The target is a response regulator receiver protein from Hyphomicrobiales, possibly a single domain of it.

Target sequence: MTAMLSGKRILVAEDNEWIAAGLVDAIIGCDGVALGPAQTTTAALALILELPDGAILDANLLDGPITPVARALCDKSVPLVIFTGLGLPPDLQRLHPDIVVILKPAPYETVIRAIAAHIRER

Starting nanobody binder, numbered sequentially along its chain: QVQLQESGGGLVQAGGSLRLSCAVSGSISRILEMGWYRQAPGKQREFVASITSGGITYYRDSVKGRFTISRDNAKNTVYLQMNSLKPEDTAVYYCNAHVFRRSSGYIAYAYWGQGTQVTVSS

A model of the two together, with the target as the first chain:
């Protein structure tokens, strides 16, 4: 019903299967396309090659911190939000202090609205 | 809105001390990370120090041992005590904070102050 994403392609990097499924369902429900979910930074980096319009990223994945994925997205000017339980990792804060952070738990609609707004601004 | 106001900059001789303050005001519910960045003429902005809401601190290597970051959560204020100042510390110092606005308690946005000049003379 809601066309908030209007076909936009959203990378999901999240290693928790329940949260990932909820995010994917919310993206599809807003007329978006989910890329992933990726449970590792390696998989997420590969999905950047599919040209996402935006990204929803956990702060840590199975193989380490999200920092290289976030850096690659920022270098390509791809809007992103960090959806994390603990806050921004220090390396990421130092490199990209402007990143939007959403603390878990939060309604998935809030996460989708945040990334959709970020995409519309650029 | 959210506003960040730096104070405490100025001119000081090498070996001297300054204390910077940054107060966050506006429609806020809480503040996640707070920090200081600096930018010298002709250089990129660089990280100086940050402090989490739980009091964990991080420092750029070149200031560790000379600078101390602290925060007063009741006053929404971050401080940077700068001792043993060197001419290479000369820069505009910017306050940064991730702030939860009262209207969106799940999302922390990054805000910047306007900067305060620190000049260290020989």
């Amino acid at each position: 019903m809601t066309a908030m994403l209007s076909g936009k392609r959203i990378l999901v990097a999240e290693d928790n299967e329940w949260i990932a499924a909820g995010l994917v369902d919310a993206i599809i429900g807003c007329d978006g396309v989910a890329l992933g979910p990726a449970q590792t930074t390696t998989a997420a980096l590969a999905l950047i090659l599919e040209l996402p319009d935006g990204a929803i990223l956990d702060a840590n994945l199975l193989d380490g911190p999200i920092t290289p994925v976030a850096r690659a997205l920022c270098d390509k000017s791809v809007p992103l939000v960090i959806f994390t339980g603990l806050g921004l990792p220090p390396d990421l804060q130092r490199l990209h202090p402007d990143i939007v952070v959403i603390l878990k738990p939060a309604p998935y609609e809030t996460v989708i609205r945040a990334i959709a707004a970020h995409i519309r601004e650029r | 809105q959210v506003q960040l106001q730096e104070s405490g900059g100025g001119l000081v001789q090498a070996g001297g001390s300054l204390r910077l303050s940054c107060a966050v005001s506006g429609s806020i519910s809480r503040i996640l990370e707070m920090g200081w960045y600096r930018q010298a003429p002709g250089k990129q902005r660089e990280f100086v120090a940050s402090i989490t809401s739980g009091g964990i601190t991080y420092y750029r290597d070149s200031v560790k041992g000379r600078f101390t970051i602290s925060r007063d959560n009741a006053k929404n204020t971050v401080y940077l005590q700068m001792n043993s100042l060197k001419p290479e510390d000369t820069a505009v110092y910017y306050c940064n904070a991730h702030v939860f606005r009262r209207s969106s308690g799940y999302i922390a946005y990054a805000y910047w102050g306007q900067g305060t000049q620190v000049t260290v003379s020989s």

All structures and binding effects described here are computed predictions, not measurements.

## Design 1: Y58M/F100L

What happens when two aromatic binder residues become aliphatic? Y58 in CDR2 rests against target P90, and F100 in CDR3 against target L103.

The design scores level with the start, which remains the running best. M58 reaches target P90 and R94, while L100 only grazes L103, now contacted by binder L32. Neither ring seems essential.

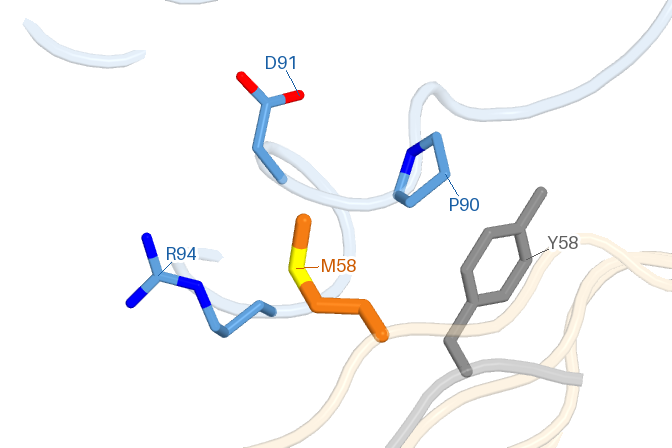
Y58M near target P90, D91 and R94, with the old side chain gray, the new one orange and target residues blue. In every panel, a dashed line is a polar contact in that particular model; some don't hold up in repeat predictions, and the text doesn't count them.

## Design 2: R30D/Y58D

How does the binder fare with two new aspartates? R30 in CDR1 hardly reaches target L103, and Y58 lies against target P90.

It comes out far ahead in the prediction and becomes the running best. D30 has no lasting contact, but D58 forms a salt bridge with R94 on a target helix. Binder Y59 adds a backbone hydrogen bond to R94, and binder N96 a hydrogen bond to target Q93. The charge pairing is the likeliest cause, although removing the positive charge at position 30 may contribute.

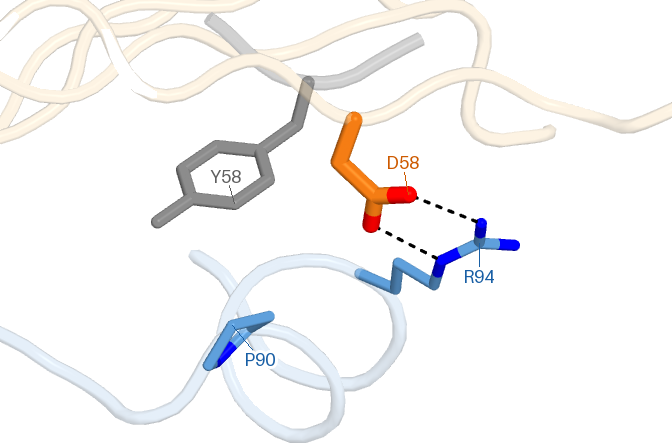
Y58D beside target P90 and R94.

## Design 3: Y106I/I107M

What comes of changing two neighbors in CDR3? Binder Y106 makes a backbone-to-backbone hydrogen bond with target L103 and covers target P105, A106, P107 and T110. Binder I107 touches target I102 and T110.

This is expected to be a much weaker binder than the running best. I106 contacts target I102 and T110, and M107 contacts target I102 and A114. The backbone bond and the packing on the proline-rich loop are gone, which probably outweighs the new hydrophobic contacts.

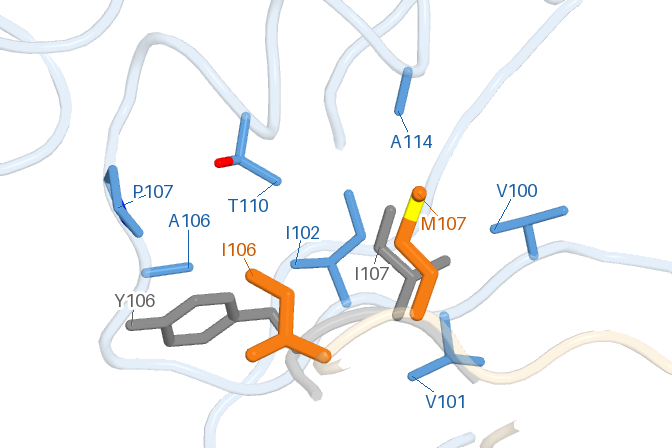
Y106I/I107M with target residues including I102, P107, T110 and A114.

## Design 4: S50V/Y106N

What if CDR2 gains a hydrophobic side chain while CDR3 gains a small polar one? Binder S50 only brushes target Q93, whereas Y106 spans target L103 and the loop beyond it.

The pair scores far below the running best, and the binder adopts a different pose. V50 now meets target R113, and the backbone of N106 pairs with target V101. Losing the tyrosine may loosen the original arrangement, but either substitution could drive the shift.

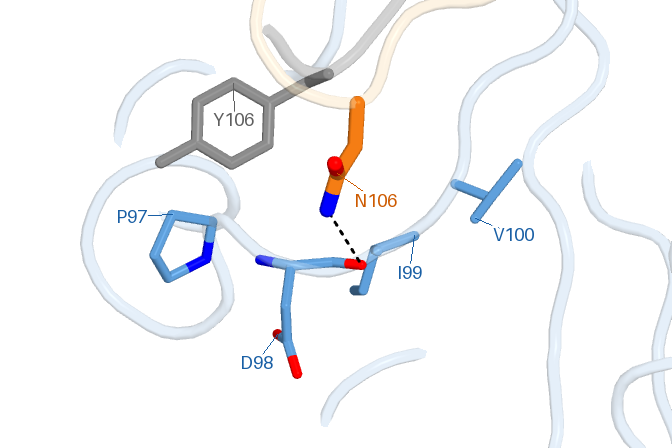
Y106N near target P97, D98, I99 and V100, with the old binder laid onto the new pose.

## Design 5: N96T/Y106M

How do threonine and methionine fare in CDR3? Binder N96 hydrogen bonds to target Q93, and Y106 lies along target L103 and the P105 to P107 loop.

The substitutions are predicted to diminish binding greatly. The modelled placement is too uncertain to assign contacts, so the structure offers no explanation.

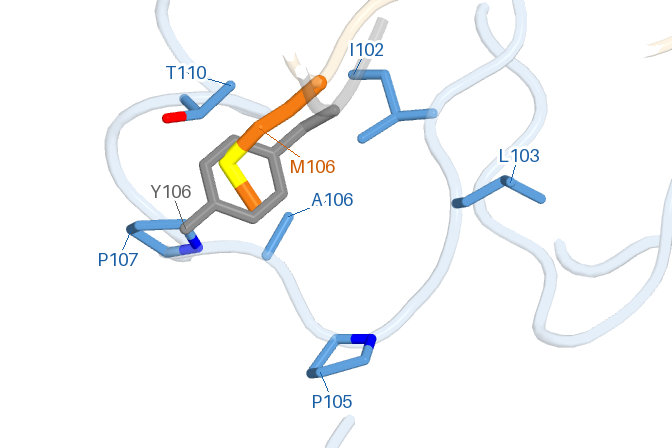
Y106M with target residues including L103, P105, P107 and T110.

## Design 6: S104D/I107V

What do an added acid and a shorter branched side chain do in CDR3? Binder S104 has no stable target contact, and I107 sits against target I102 and T110.

Together they are predicted to boost binding greatly, making this the running best. D104 just grazes target T110, while V107 keeps I102 and gives up T110. These small changes do not explain so large a gain, and neither substitution can be credited alone.

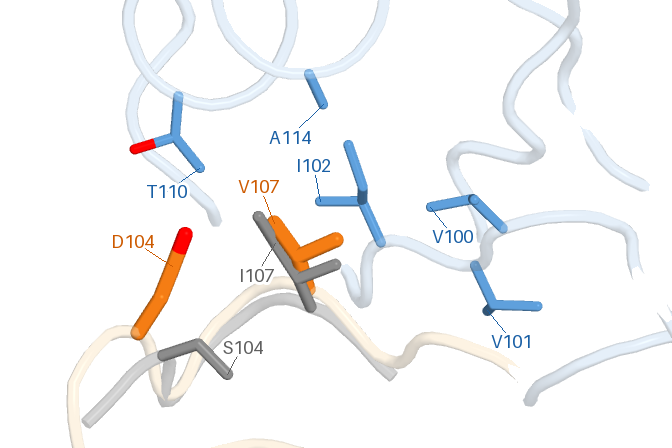
S104D/I107V with target residues including I102, T110 and A114.

## Design 7: D104T/Y106F

What follows when CDR3 trades its new aspartate for threonine and a tyrosine for phenylalanine? Binder D104 is in faint contact with target T110. Y106 bonds to the target L103 backbone and here touches target A106, P107 and T110.

The design falls far behind the running best in the prediction. T104 has no persistent contact, yet F106 keeps all the tyrosine's contacts and adds target P105. The missing charge or hydroxyl could matter, but the contacts do not show how.

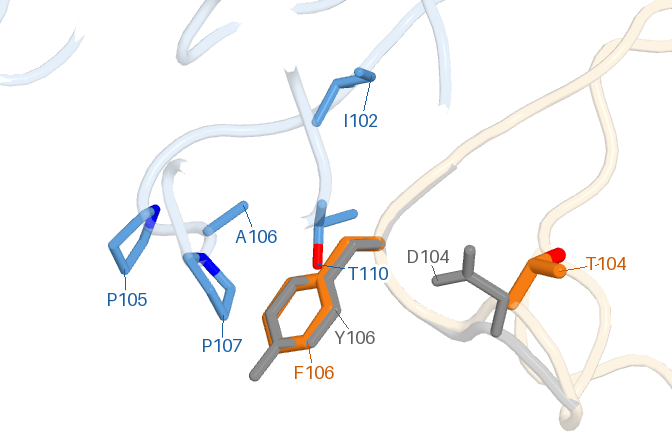
D104T/Y106F with target residues including P105, A106, P107 and T110.

## Design 8: D58I/Y106P

What is the effect of isoleucine in CDR2 and proline in CDR3? Binder D58 pairs with target R94, and Y106 engages target L103, A106, P107 and T110.

The combination is predicted to be very harmful. I58 touches target P90, and both the salt bridge and binder Y59's bond to R94 disappear. P106 retains the L103 backbone bond and contact with A106 and T110, but misses P107. Weakening two separate parts of the interface plausibly accounts for the drop.

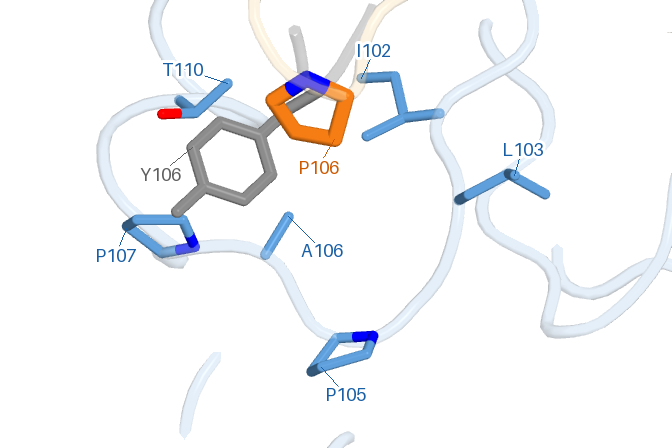
Y106P with target residues including L103, A106, P107 and T110.

## Design 9: E33A/Y109R

How does the binder respond to losing an acid and gaining a base? E33 in CDR1 touches target G87, L88 and Q93 and hydrogen bonds to the L88 backbone. Y109 in CDR3 leans on target V100.

The changes are predicted to be harmless but no help, so the running best stands. A33 scarcely reaches L88 and Q93, and R109 finds no steady partner. Binder Y37 and N96 lose hydrogen bonds to Q93, but binder M34 gains one through its backbone, while binder S50 and H98 settle against Q93 and L88, respectively. This reshuffling may offset the losses.

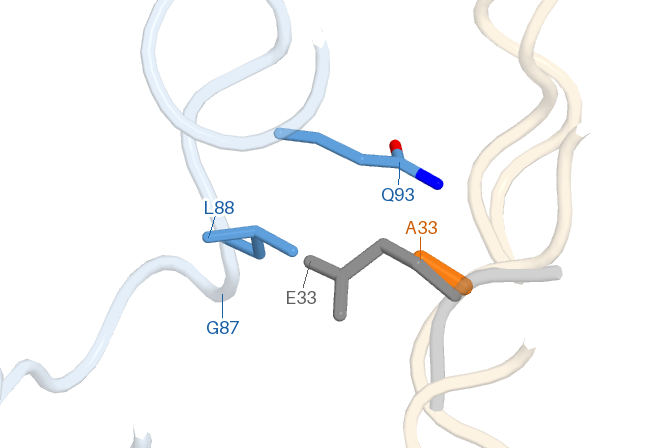
E33A beside target G87, L88 and Q93.

## Design 10: L32H/D58E

What happens with histidine in CDR1 and a longer acid in CDR2? Binder L32 contacts target G87, V101 and L103, and D58 holds the salt bridge to target R94.

The design scores well below the running best, a large drop. H32 keeps G87 and L103 but loses V101. E58 lies against target P90 without forming the salt bridge, and binder Y59's bond to R94 goes too. Negative charge alone appears insufficient at position 58, where aspartate's shorter reach may fit better, though the histidine could share the blame.

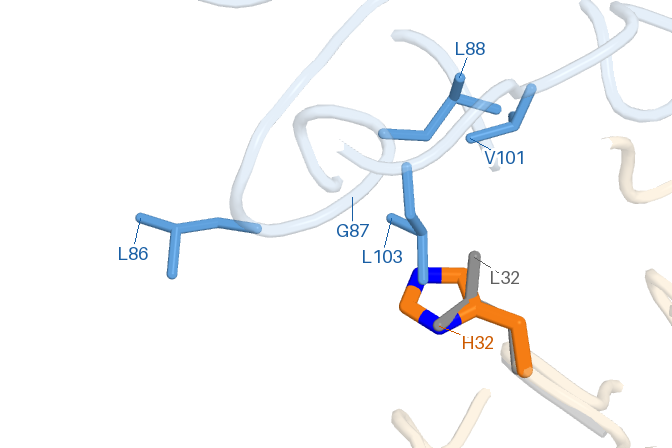
L32H with target residues including G87, V101 and L103.

## Design 11: E33N/F100L

What does an amide in CDR1 do alongside leucine in CDR3? Binder E33 bonds to the target L88 backbone and touches G87, L88 and Q93, while F100 rests on target L103.

This design comes out ahead in the prediction and becomes the running best. N33 keeps the L88 bond and adds a hydrogen bond to Q93, and L100 still contacts L103. Binder Y106 trades target T110 for P105, and binder L32 lets go of target V101. Asparagine can both donate and accept hydrogen bonds, which may suit the glutamine. F100L also appeared in the neutral design 1, hinting that N33 matters more without establishing it.

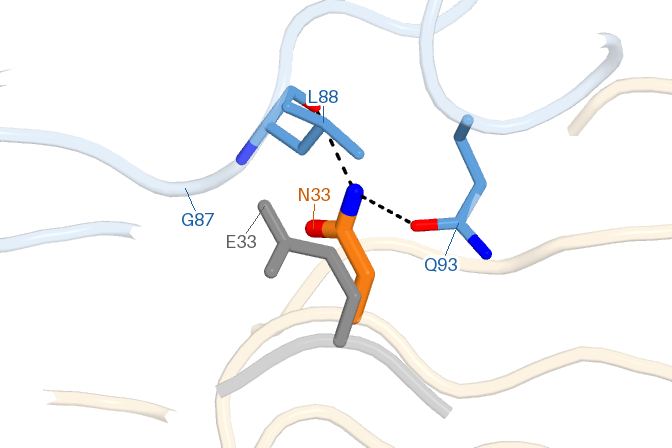
E33N beside target G87, L88 and Q93.

## Design 12: L32F/D58L

How do phenylalanine in CDR1 and leucine in CDR2 perform? Binder L32 now touches target G87 and L103, and D58 pairs with target R94.

The result is expected to be a weaker binder than the running best. F32 keeps the same partners, and L58 lies against target P90 and R94 with no charge to offer. Binder Y59 loses its bond to R94, and binder Y37 swaps a hydrogen bond to target Q93 for one to the R94 backbone. Nonpolar contact seems a poor replacement for the salt bridge.

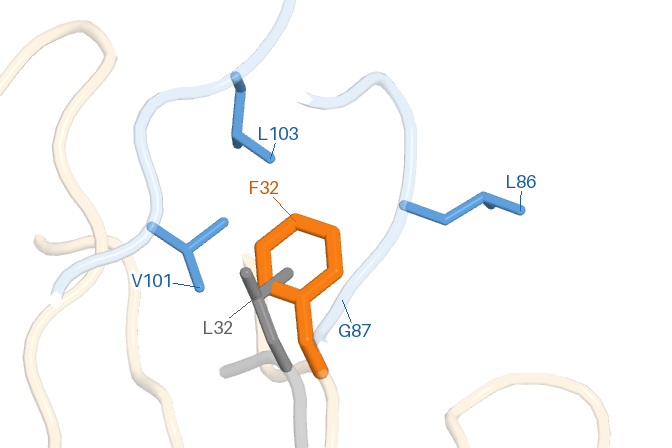
L32F with target residues including G87, V101 and L103.

## Design 13: N96T/Y106I

What do two branched side chains bring to CDR3? Binder N96 hydrogen bonds to target Q93. Y106 bonds to the target L103 backbone and covers target P105, A106 and P107.

The design scores below the running best. T96 only skims Q93. Unlike in design 3, I106 preserves the backbone bond, and it touches target A106 and T110, but it again misses both prolines. The lost bond to Q93 and the thinner coverage of the loop may each contribute.

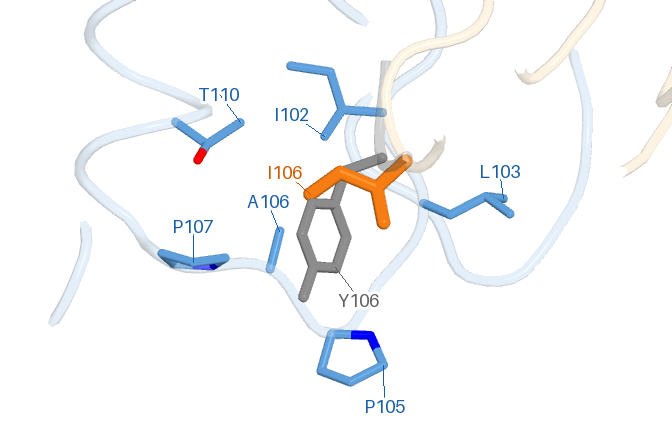
Y106I with target residues including L103, P105, A106, P107 and T110.

## Design 14: L100E/A108N

What if two nonpolar CDR3 residues turn polar? Binder L100 touches target L103, and A108 pairs backbone to backbone with V101 on the target strand.

Predicted binding is essentially unchanged, and the running best stays. E100 has no lasting contact. N108 keeps the backbone pairing, adds another hydrogen bond to the V101 backbone and nestles against that residue. Meanwhile, binder N33 and Y106 lose their bonds to target L88 and L103, respectively, so gains and losses may cancel.

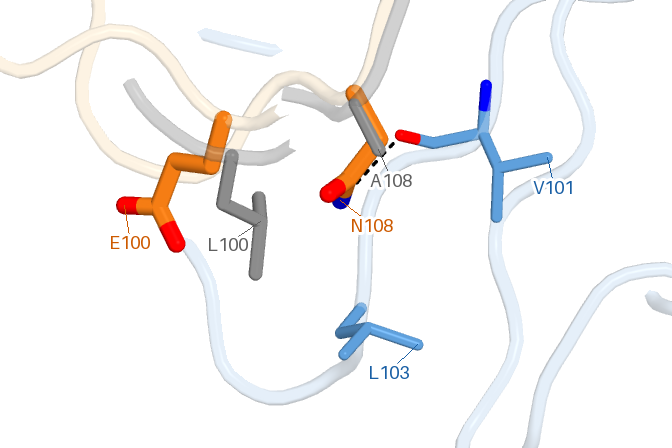
L100E/A108N beside target V101 and L103.

## Design 15: Y59D/A110Y

How does it go when CDR2 swaps a tyrosine for an acid and CDR3 gains a tyrosine? Binder Y59 hydrogen bonds through its backbone to target R94, and A110 sits against target D98.

The pair is predicted to diminish binding sharply. D59 keeps the backbone bond, and Y110 spreads over target D98, I99 and V100, but binder K64 now lies close to the similarly charged R94. That repulsion, or strain from the bulky ring, may outweigh the extra contact.

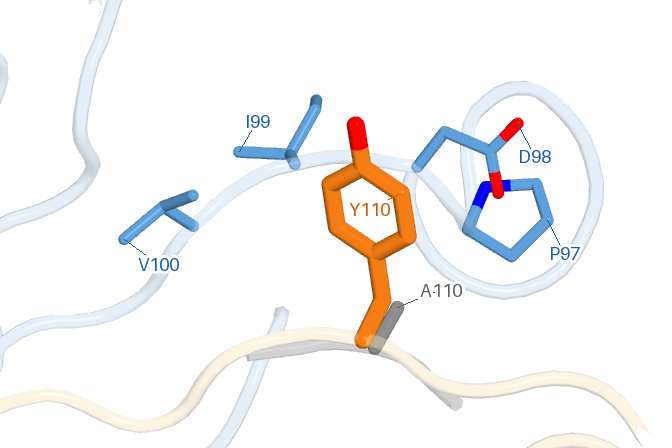
A110Y beside target P97, D98, I99 and V100.

## Design 16: L32S/L100A

What happens when two binder leucines shrink? L32 in CDR1 touches target G87 and L103, and L100 in CDR3 also touches L103.

The design scores about even with the running best and is not carried forward. S32 and A100 barely reach their former partners. Binder D30 now contacts target L103, binder H98 meets target V101 and binder Y106 regains target T110, which may compensate.

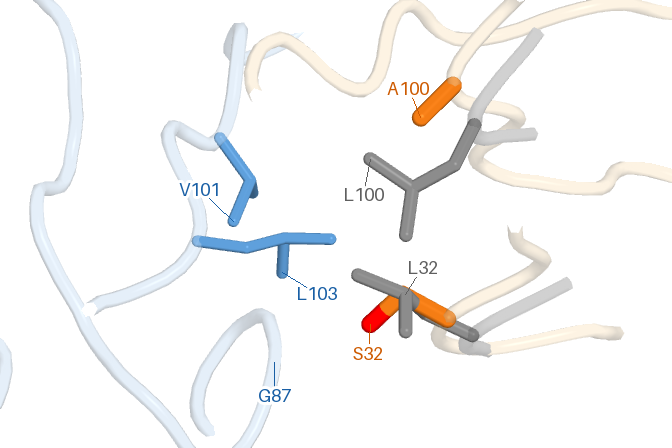
L32S/L100A beside target G87, V101 and L103.

## The overall best

Design 11 is the overall best, carrying R30D/E33N/Y58D/F100L/S104D/I107V. It scores far above the start, and its interface is predicted with confidence.

Final sequence: QVQLQESGGGLVQAGGSLRLSCAVSGSISDILNMGWYRQAPGKQREFVASITSGGITDYRDSVKGRFTISRDNAKNTVYLQMNSLKPEDTAVYYCNAHVLRRSDGYVAYAYWGQGTQVTVSS

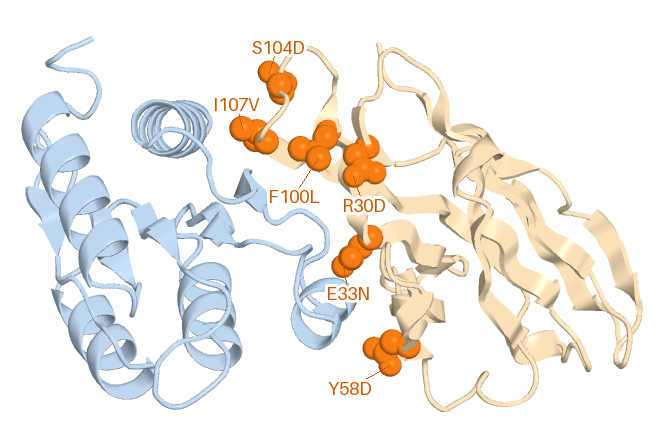
The whole final complex, with the target pale blue, the binder pale orange and side chains that differ from the start as orange spheres.

## What this target wants

At the target's R94 helix, the predictions favor aspartate at binder position 58, supported by the Y59 backbone and framework F47. For nearby target Q93, they favor hydrogen-bonding side chains: binder N33, Y37 and N96. Binder H98 and W112 bond to the target's P97 to I99 loop.

Along the target strand, CDR3 pairs its backbone with V101 and L103. The predictions favor tyrosine at binder position 106, covering the target's proline-rich loop: every design replacing it falls behind, though always with a second substitution. Binder D104 and V107 are favored as a pair, for unclear reasons. Binder positions 32 and 100 tolerate small side chains, and 108 and 109 also show some latitude.

The predictions argue against replacing binder D58, even with glutamate, and against giving up Y106. They also disfavor the combination of Y59D and A110Y, which adds contact but leaves a binder lysine beside target R94.